The starting design is a 63-residue minibinder that lays its first strand along a strand of the target and tucks its C-terminal loop against a patch of aromatic side chains. The target is an AraC-type arabinose-binding/dimerisation domain-containing protein from a Chloroflexota bacterium. All structures and binding changes here are computed predictions, not measurements.

Target sequence: MRVPEILRRLREGDDARGIATDLLVREDHPDAHRRIMTNVDLEHRRHVGPAPDPTALAARVRGEAQDVYGWSNGPADRYAEHEHPYTKLLYCTRGSIDFTLADGRHISLEAGDRLVLLPHTRHSAVVGPAGCACVEGKLPGA

Starting binder: NILRVKPLLTKEQLEEMIRKFYELKERIGKDKSMRLTVRPNPDGTYDVVLEIPQEYLEFFGFA

A model of the two together, with the target as the first chain:
């Protein structure tokens, strides 16, 4: 579909047949455990217990961060090494995704897991065998 | 190679992504493979498929 047509459809309120993977994940909780790696270029917290509801996770991210986006990938998709100039908060909401830092550290996220990347932390990623969904945003400050 | 990411966006976020997509396309020319596909959902959000060369990943800021 051409981008001008997309803008027209959005403006006119048209819909398409729209079928897409979406945020159908369960609505469950709680958590409260943490294992945080501090004094490094990231913070990582594993979730304990049943995977939280993705809608609740998105709301949590919107309460902490700005410019909040949800996204997903198919199995084994790859993100080339990159960095960003801001602090990124990220939660995995479904499936899994494995991050690799430039120094070789591996950080695996599953549904409910939290990752905070400090500015200019170079990283790459490989999406797990069931794909992934994540929600992310920008945290204030450095 | 091509990054294929599927954002779930509000209307306002989609408008911004379309603007970014066109900005990048104008900047790098038409010889690069780029695609943006949009599907509206009943709740007013949009499922999107963005396909871009990996070298422009930072322009969009996913992951």

The backbones of binder Arg4, Lys6 and Leu8 hydrogen-bond to target Asn73, Ser72 and Gly70, while binder Leu3, Val5 and Leu9 rest on target Tyr79, Trp71 and Tyr69, respectively. The binder's first helix leans on target Val3, Ile6, Leu7 and Leu10. Its last residue, Ala63, sits against target Trp71 and Tyr79, with backbone hydrogen bonds to His82, Lys88, His123 and Glu136. Any residue numbered above 63 belongs to the target.

## Trial 1: Arg39

Binder Arg39, on the second strand and without a stable target contact, changes to Gln. Set against the parent sequence, the variant is indistinguishable in predicted binding. Gln39 finds no lasting partner either, which probably explains the tolerance, although the pose shifts and binder Glu58 gains a salt bridge to target Arg122. The edit is not kept.

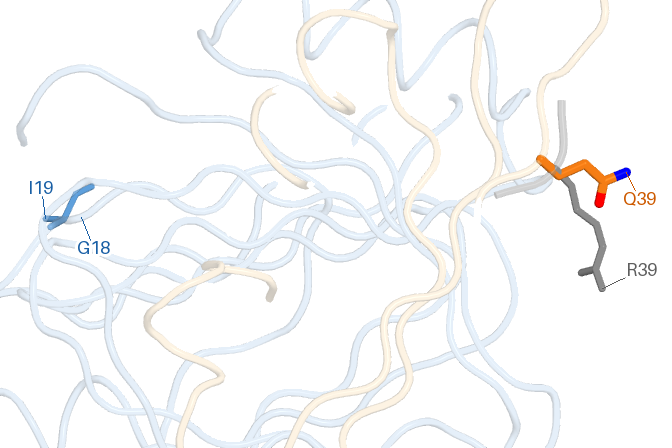
Arg39 to Gln, with the old side chain in gray, the new one in orange, and target Gly18 and Ile19 in blue. The close-ups each come from a single predicted structure, whose polar contacts are dashed; only those that persist from model to model count as bonds in the text.

## Trial 2: Lys6, Leu9 and Tyr22

The binder edits are Lys6 to Glu, Leu9 to Val and Tyr22 to Phe. On the first strand, Lys6 pairs with the backbone of target Ser72 and Leu9 touches Tyr69, while the helical Tyr22 meets target Val3. Introduced together, the edits compromise predicted affinity.

Glu6 now pairs with target Gly70, and neither Val9 nor Phe22 holds a contact. Binder Leu3 and Val5 also leave their aromatic partners. The strand seems to have slipped out of register, though no single edit can be blamed.

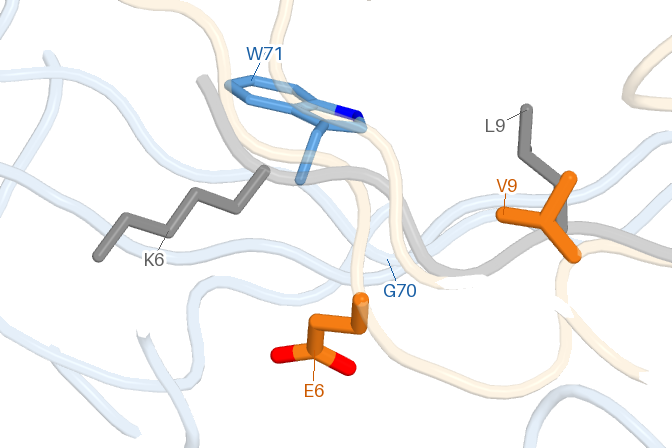
Lys6 to Glu and Leu9 to Val near target Gly70 and Trp71, with the old binder superposed on the new pose.

## Trial 3: Phe62

Binder Phe62, which lies against target Trp71 from the C-terminal loop, changes to Pro. In this model, the edit appears to leave the binder better at binding the target.

Pro62 touches both Tyr69 and Trp71. As the pose adjusts, binder Leu57 reaches target Ala80 and Glu58 forms a salt bridge with Arg122, while Ala63 gives up its bond to Lys88. Proline's compact ring may suit the aromatic surface while restraining the end of the chain. This variant becomes the parent sequence.

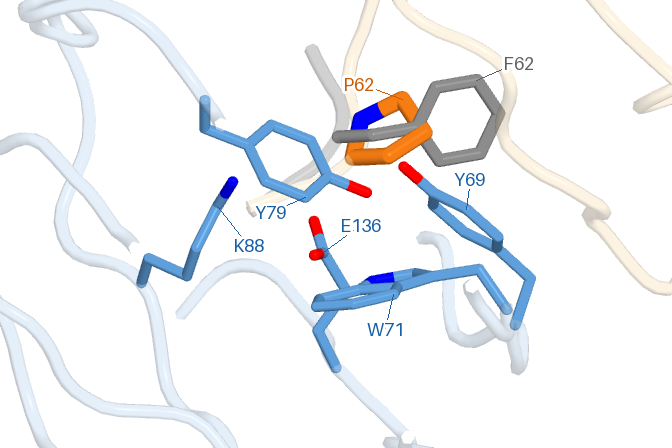
Phe62 to Pro among target Tyr69, Trp71, Tyr79, Lys88 and Glu136.

## Trial 4: Glu58

In the same loop, binder Glu58 changes to His. The glutamate rests on target His82, hydrogen-bonds to the Glu83 backbone and pairs with Arg122. Compared with the parent sequence, the variant's modelled binding is inferior.

His58 keeps only the His82 contact. The pose shifts, and the first strand trades partners, with binder Leu3 leaving target Tyr79 and Val5 moving from Trp71 to Tyr69. Accommodating a ring beside His82 may displace the binder, so the lost polar contacts need not be the cause.

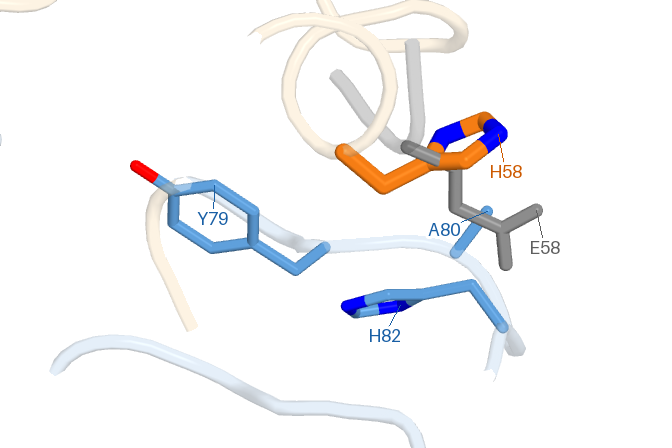
Glu58 to His beside target Tyr79, Ala80 and His82, with the old binder superposed on the new pose.

## Trial 5: Pro7

Binder Pro7, a first-strand residue that touches target Tyr69 in the parent sequence, changes to Phe. The edit gives a lower predicted affinity.

Phe7 extends over both Tyr69 and Trp71, but binder Val5 loses Trp71 and Gln54 loses its bonds to the target backbone at Arg78 and Ala80. The larger ring probably competes with Val5 for the same surface, and contacts gained elsewhere do not appear to compensate.

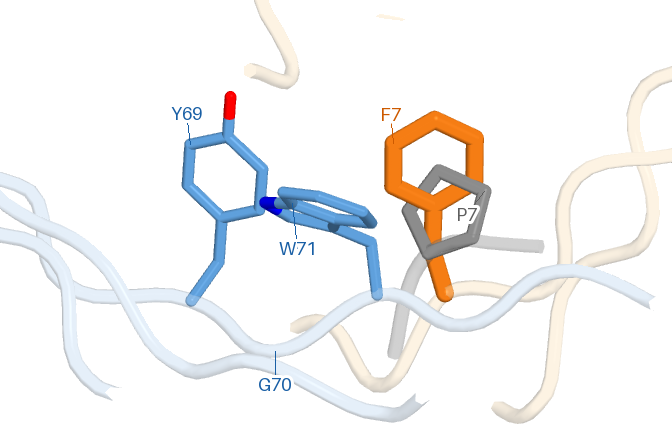
Pro7 to Phe alongside target Tyr69, Gly70 and Trp71.

## Trial 6: Lys30, Leu57 and Glu58

The edits, all in binder loops, are Lys30 to Glu, Leu57 to Ser and Glu58 to Gly. Lys30 has no regular partner, Leu57 lies against target Tyr79, Ala80 and His82, and Glu58 engages His82, Glu83 and Arg122. In the model, the combination leaves the binder better at binding.

Ser57 stays on Tyr79 and hydrogen-bonds to the Ala80 backbone, Gly58 only grazes His82, and Glu30 remains unengaged. Binder Leu3 adds a contact with target Asp77 and Gln13 picks up Asp67 and Tyr69, while Gln54 loses its bonds to Arg78 and Ala80. A slimmer loop may let the rest of the binder settle, but the credit cannot be divided. All three edits join Pro62 in the parent sequence.

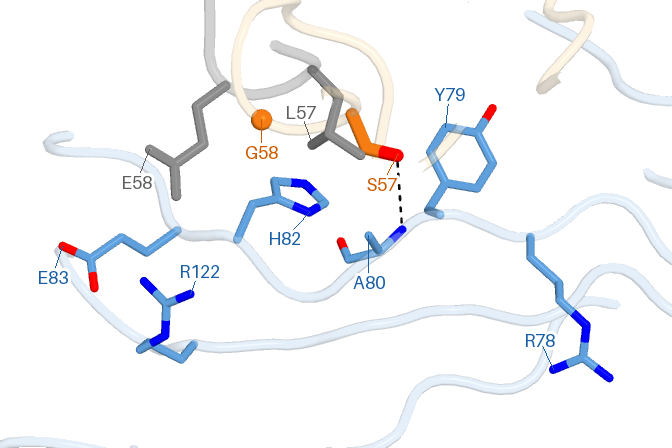
Leu57 to Ser and Glu58 to Gly with target Tyr79, Ala80, His82, Glu83 and Arg122.

## Trial 7: Ala63

Binder Ala63 changes to Phe. This terminal alanine nestles against target Trp71 and Tyr79, its backbone bonded to His82, His123 and Glu136. Against the parent sequence, predicted binding is far inferior.

Phe63 lies on Tyr69 and Trp71 with none of those hydrogen bonds, and binder Gly61 loses its backbone bond to target Lys88. The ring is probably too large to sit where the terminal backbone can reach its polar partners.

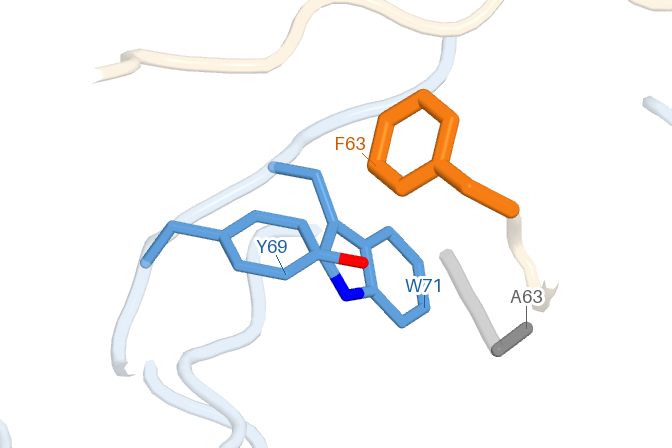
Ala63 to Phe by target Tyr69 and Trp71, with the old binder superposed on the new pose.

## Trial 8: Glu55, Pro62 and Ala63

The binder's C-terminal loop takes Glu55 to Ile, Pro62 to Tyr and Ala63 to Asn. Glu55 brushes target Ala80, Pro62 covers Tyr69 and Trp71, and Ala63 holds the terminal hydrogen bonds. With these edits, computed affinity is severely compromised.

The binder adopts a different pose. Ile55 has no consistent contact, Tyr62 touches only Tyr69, and Asn63 rests on Tyr79 with its backbone bonded to Tyr69. Enlarging the last two residues plausibly keeps the tail out of its site, though their effects are not separated.

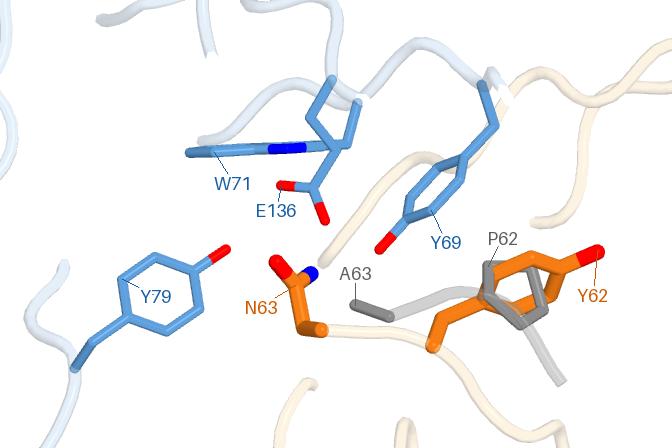
Ala63 to Asn and Pro62 to Tyr near target Tyr69, Trp71, Tyr79 and Glu136, with the old binder superposed on the new pose.

## Trial 9: Lys6, Phe59 and Pro62

The binder edits are Lys6 to His, Phe59 to Ile and Pro62 to Phe. Lys6 pairs with target Ser72, the loop residue Phe59 has no firm contact, and Pro62 spans Tyr69 and Trp71. In this model, the binder appears far worse at binding.

His6 lies on Tyr69 and Trp71 and bonds to the Gly70 backbone, while binder Val5 takes over the Ser72 pairing. Phe62 moves to Tyr79 and His82, and Ile59 stays unengaged. Another register slip, together with a displaced tail, is the likely cost.

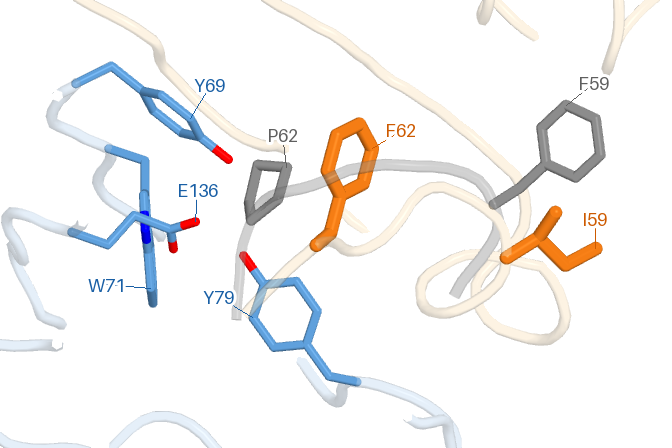
Pro62 to Phe and Phe59 to Ile with target Tyr69, Trp71, Tyr79 and Glu136.

## Trial 10: Glu55

Binder Glu55, in glancing contact with target Ala80, changes to Gln. Set beside the parent sequence, the variant has about the same predicted binding. Gln55 skims Ala80 just as lightly, suggesting that the negative charge matters little at this edge. The parent sequence stands.

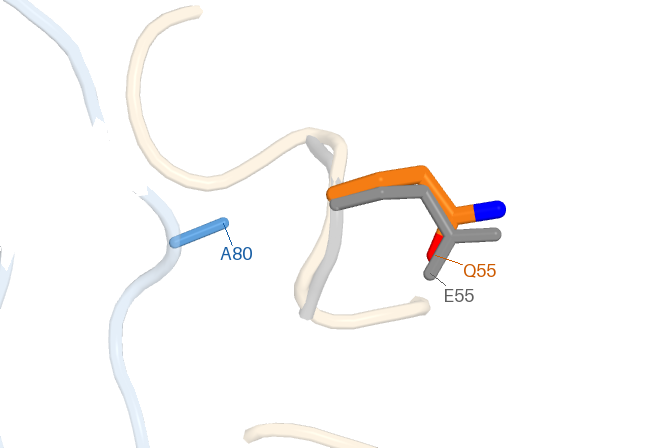
Glu55 to Gln next to target Ala80.

## Trial 11: Leu3, Leu9 and Ala63

The binder edits are Leu3 to Gln, Leu9 to Phe and Ala63 to Ser. Leu3 touches target Asp77 and Tyr79, Leu9 touches Tyr69, and Ala63 sits against Trp71 and Tyr79. Together they give a greatly reduced predicted affinity.

The model cannot place this binder reliably, so there are no new contacts to interpret. Making two nonpolar contact residues polar could be costly, but so could the extra bulk at position 9.

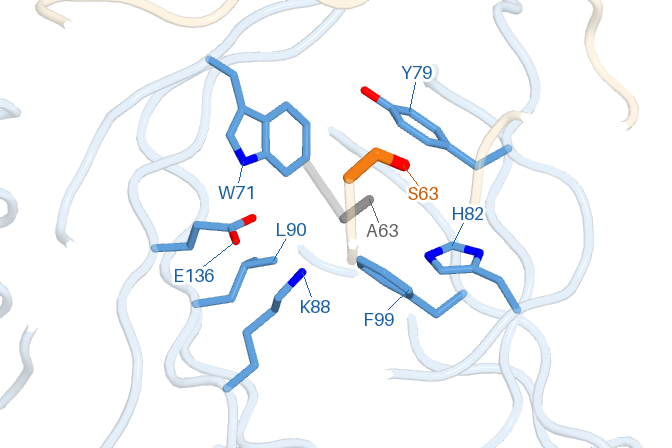
Ala63 to Ser among target Trp71, Tyr79, His82, Lys88 and Glu136, with the variant superposed on the earlier pose.

## Trial 12: Ser57

Binder Ser57, which touches target Tyr79 and bonds to the Ala80 backbone, changes to Ala. In the model, the binder appears no better or worse at binding. Ala57 keeps the Tyr79 contact without the hydrogen bond, so the hydroxyl seems dispensable. The parent sequence retains Ser57.

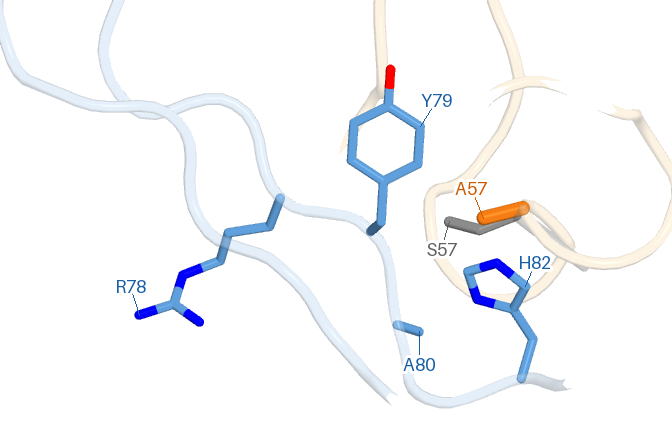
Ser57 to Ala beside target Arg78, Tyr79, Ala80 and His82.

## Trial 13: Pro7, Gly61 and Ala63

The binder edits are Pro7 to Leu, Gly61 to Ala and Ala63 to Leu. Pro7 rests on target Tyr69, the Gly61 backbone bonds to Lys88, and Ala63 occupies the site by Trp71 and Tyr79. Relative to the parent sequence, computed binding is far inferior.

In a shifted pose, Leu63 also reaches target Phe99, and its backbone bonds to His82, His84, Lys88 and Glu136. Ala61 bonds to Tyr69, and Leu7 spreads onto Trp71 as binder Val5 loses it. That exchange echoes Phe7, but the contacts alone do not explain so large a drop.

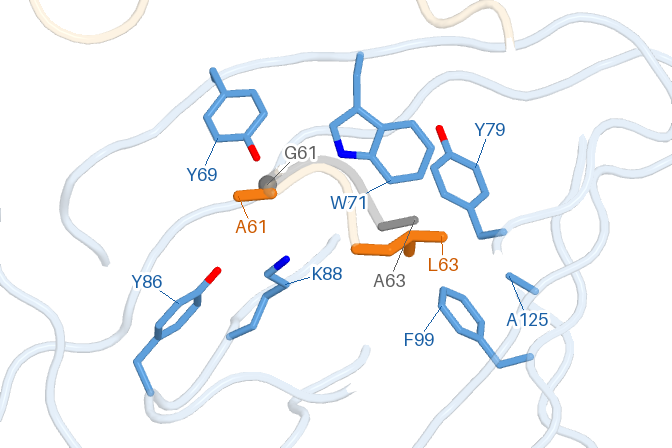
Ala63 to Leu and Gly61 to Ala near target Tyr69, Trp71, Tyr79, Lys88 and Phe99, with the old binder superposed on the new pose.

## Trial 14: Pro7, Gln13 and Pro62

The binder edits are Pro7 to Tyr, Gln13 to Leu and Pro62 to Ala. All three original residues touch target Tyr69. Pro62 also meets Trp71, and Gln13, on the first helix, bonds to Asp67 and the Val68 backbone. Once the edits are introduced, expected affinity is weaker.

Leu13 contacts Asp67 and Tyr69, but its side chain cannot hydrogen-bond. Ala62 lies on Trp71 and Tyr79, and Tyr7 reaches Trp71 while binder Val5 again loses it. Crowding from position 7 may contribute, as may either of the other edits.

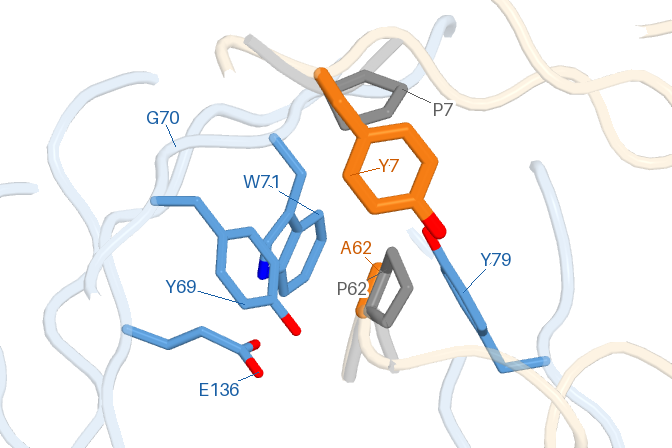
Pro62 to Ala and Pro7 to Tyr with target Tyr69, Gly70, Trp71, Tyr79 and Glu136.

## Trial 15: Pro7, Leu8 and Gln13

The binder edits are Pro7 to His, Leu8 to Asn and Gln13 to Arg. Pro7 touches target Tyr69, Leu8 pairs with the Gly70 backbone, and Gln13 engages Asp67, Val68 and Tyr69. In this model, the edits leave the binder much worse at binding.

No dependable pose emerges. All three positions meet one short stretch of the target, so the edits may loosen that end of the strand pairing, but the cause is unresolved.

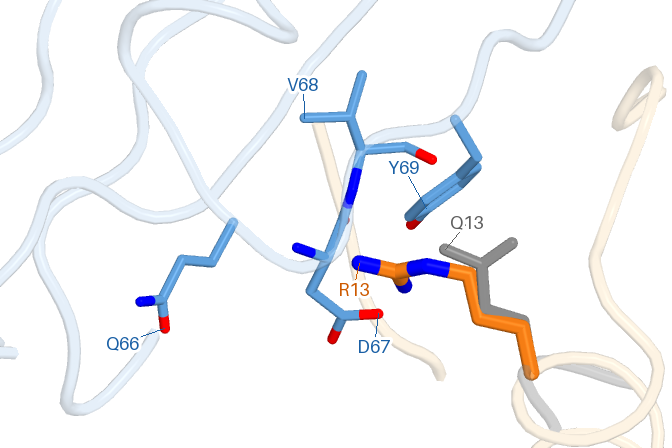
Gln13 to Arg near target Gln66, Asp67, Val68 and Tyr69, with the variant superposed on the earlier pose.

## Trial 16: Val5, Leu8 and Glu55

The binder edits are Val5 to Ala, Leu8 to Asn and Glu55 to Arg. Val5 sits on target Trp71, Leu8 pairs with Gly70, and Glu55 grazes Ala80. Set against the parent sequence, the variant shows far poorer predicted binding.

Its placement is too uncertain to read contacts from. Alanine would cover less of Trp71, and asparagine favors a strand less than leucine does. Asn8 is shared with the previous trial, but neither variant isolates it.

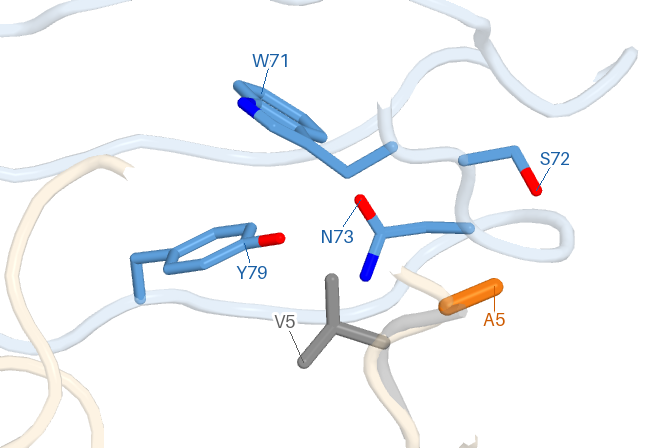
Val5 to Ala by target Trp71, Ser72, Asn73 and Tyr79, with the variant superposed on the earlier pose.

## Trial 17: Val5

Binder Val5, the first strand's contact with target Trp71, changes to Arg. The edit sharply lowers modelled affinity.

Arg5 lies along Trp71 and Tyr79, hydrogen-bonds to Tyr69 and Tyr79, and forms a salt bridge with Glu136. The pose shifts, and binder Gln13 comes off Tyr69. The long, charged side chain probably intrudes on the site used by the binder's C-terminus, at a cost its new bonds do not repay.

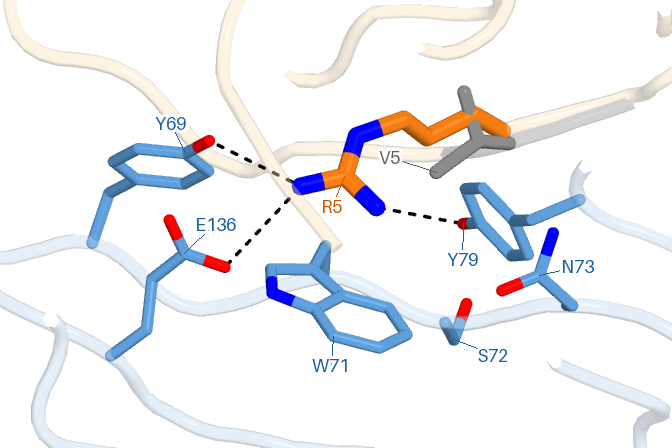
Val5 to Arg among target Tyr69, Trp71, Tyr79 and Glu136.

## The final design and the target's preferences

The best design is the one from trial 6, carrying Lys30 to Glu, Leu57 to Ser, Glu58 to Gly and Phe62 to Pro. It is predicted to bind better than the starting design, and its interface is modelled with confidence.

Final binder: NILRVKPLLTKEQLEEMIRKFYELKERIGEDKSMRLTVRPNPDGTYDVVLEIPQEYSGFFGPA

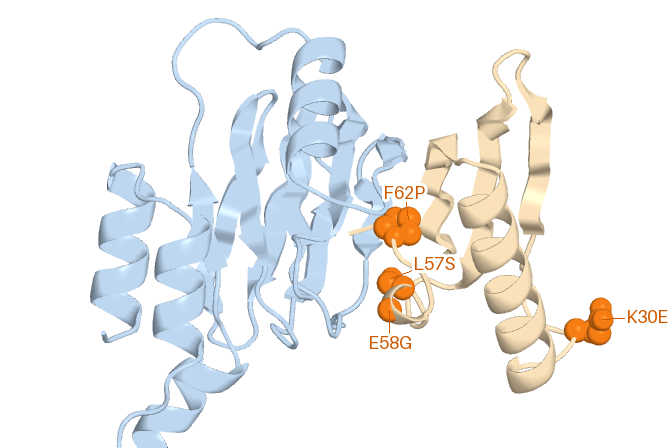
The final complex, with the target in pale blue, the binder in pale orange and side chains that differ from the start as orange spheres.

The predictions favor a binder strand held in register with target Gly70 to Asn73 through the backbones of binder residues 4, 6 and 8. Around that pairing, modest nonpolar side chains cover the target's aromatics: Leu3 on Tyr79, Val5 on Trp71, and Pro7 and Leu9 on Tyr69. Binder Gln13 adds hydrogen bonds to target Asp67 and Val68, although its contribution is never isolated.

In the binder's C-terminal loop, the predictions favor compact residues: Gly61 with its backbone bonded to target Lys88, Pro62 across Tyr69 and Trp71, and Ala63 with its backbone reaching His82, His123 and Glu136. Ser and Ala serve about equally at position 57 beside Gly58, and a salt bridge to target Arg122 is not required. Peripheral binder positions 39 and 55 tolerate Gln.

The predictions disfavor a long, charged side chain at binder position 5, bulk at 7 or 63, and His at 58. Every combination that replaces Leu8, Pro62 or Ala63 also fares worse, though other edits share the blame. On this surface, extra contacts from a larger side chain are not expected to help if they displace the strand or the tail.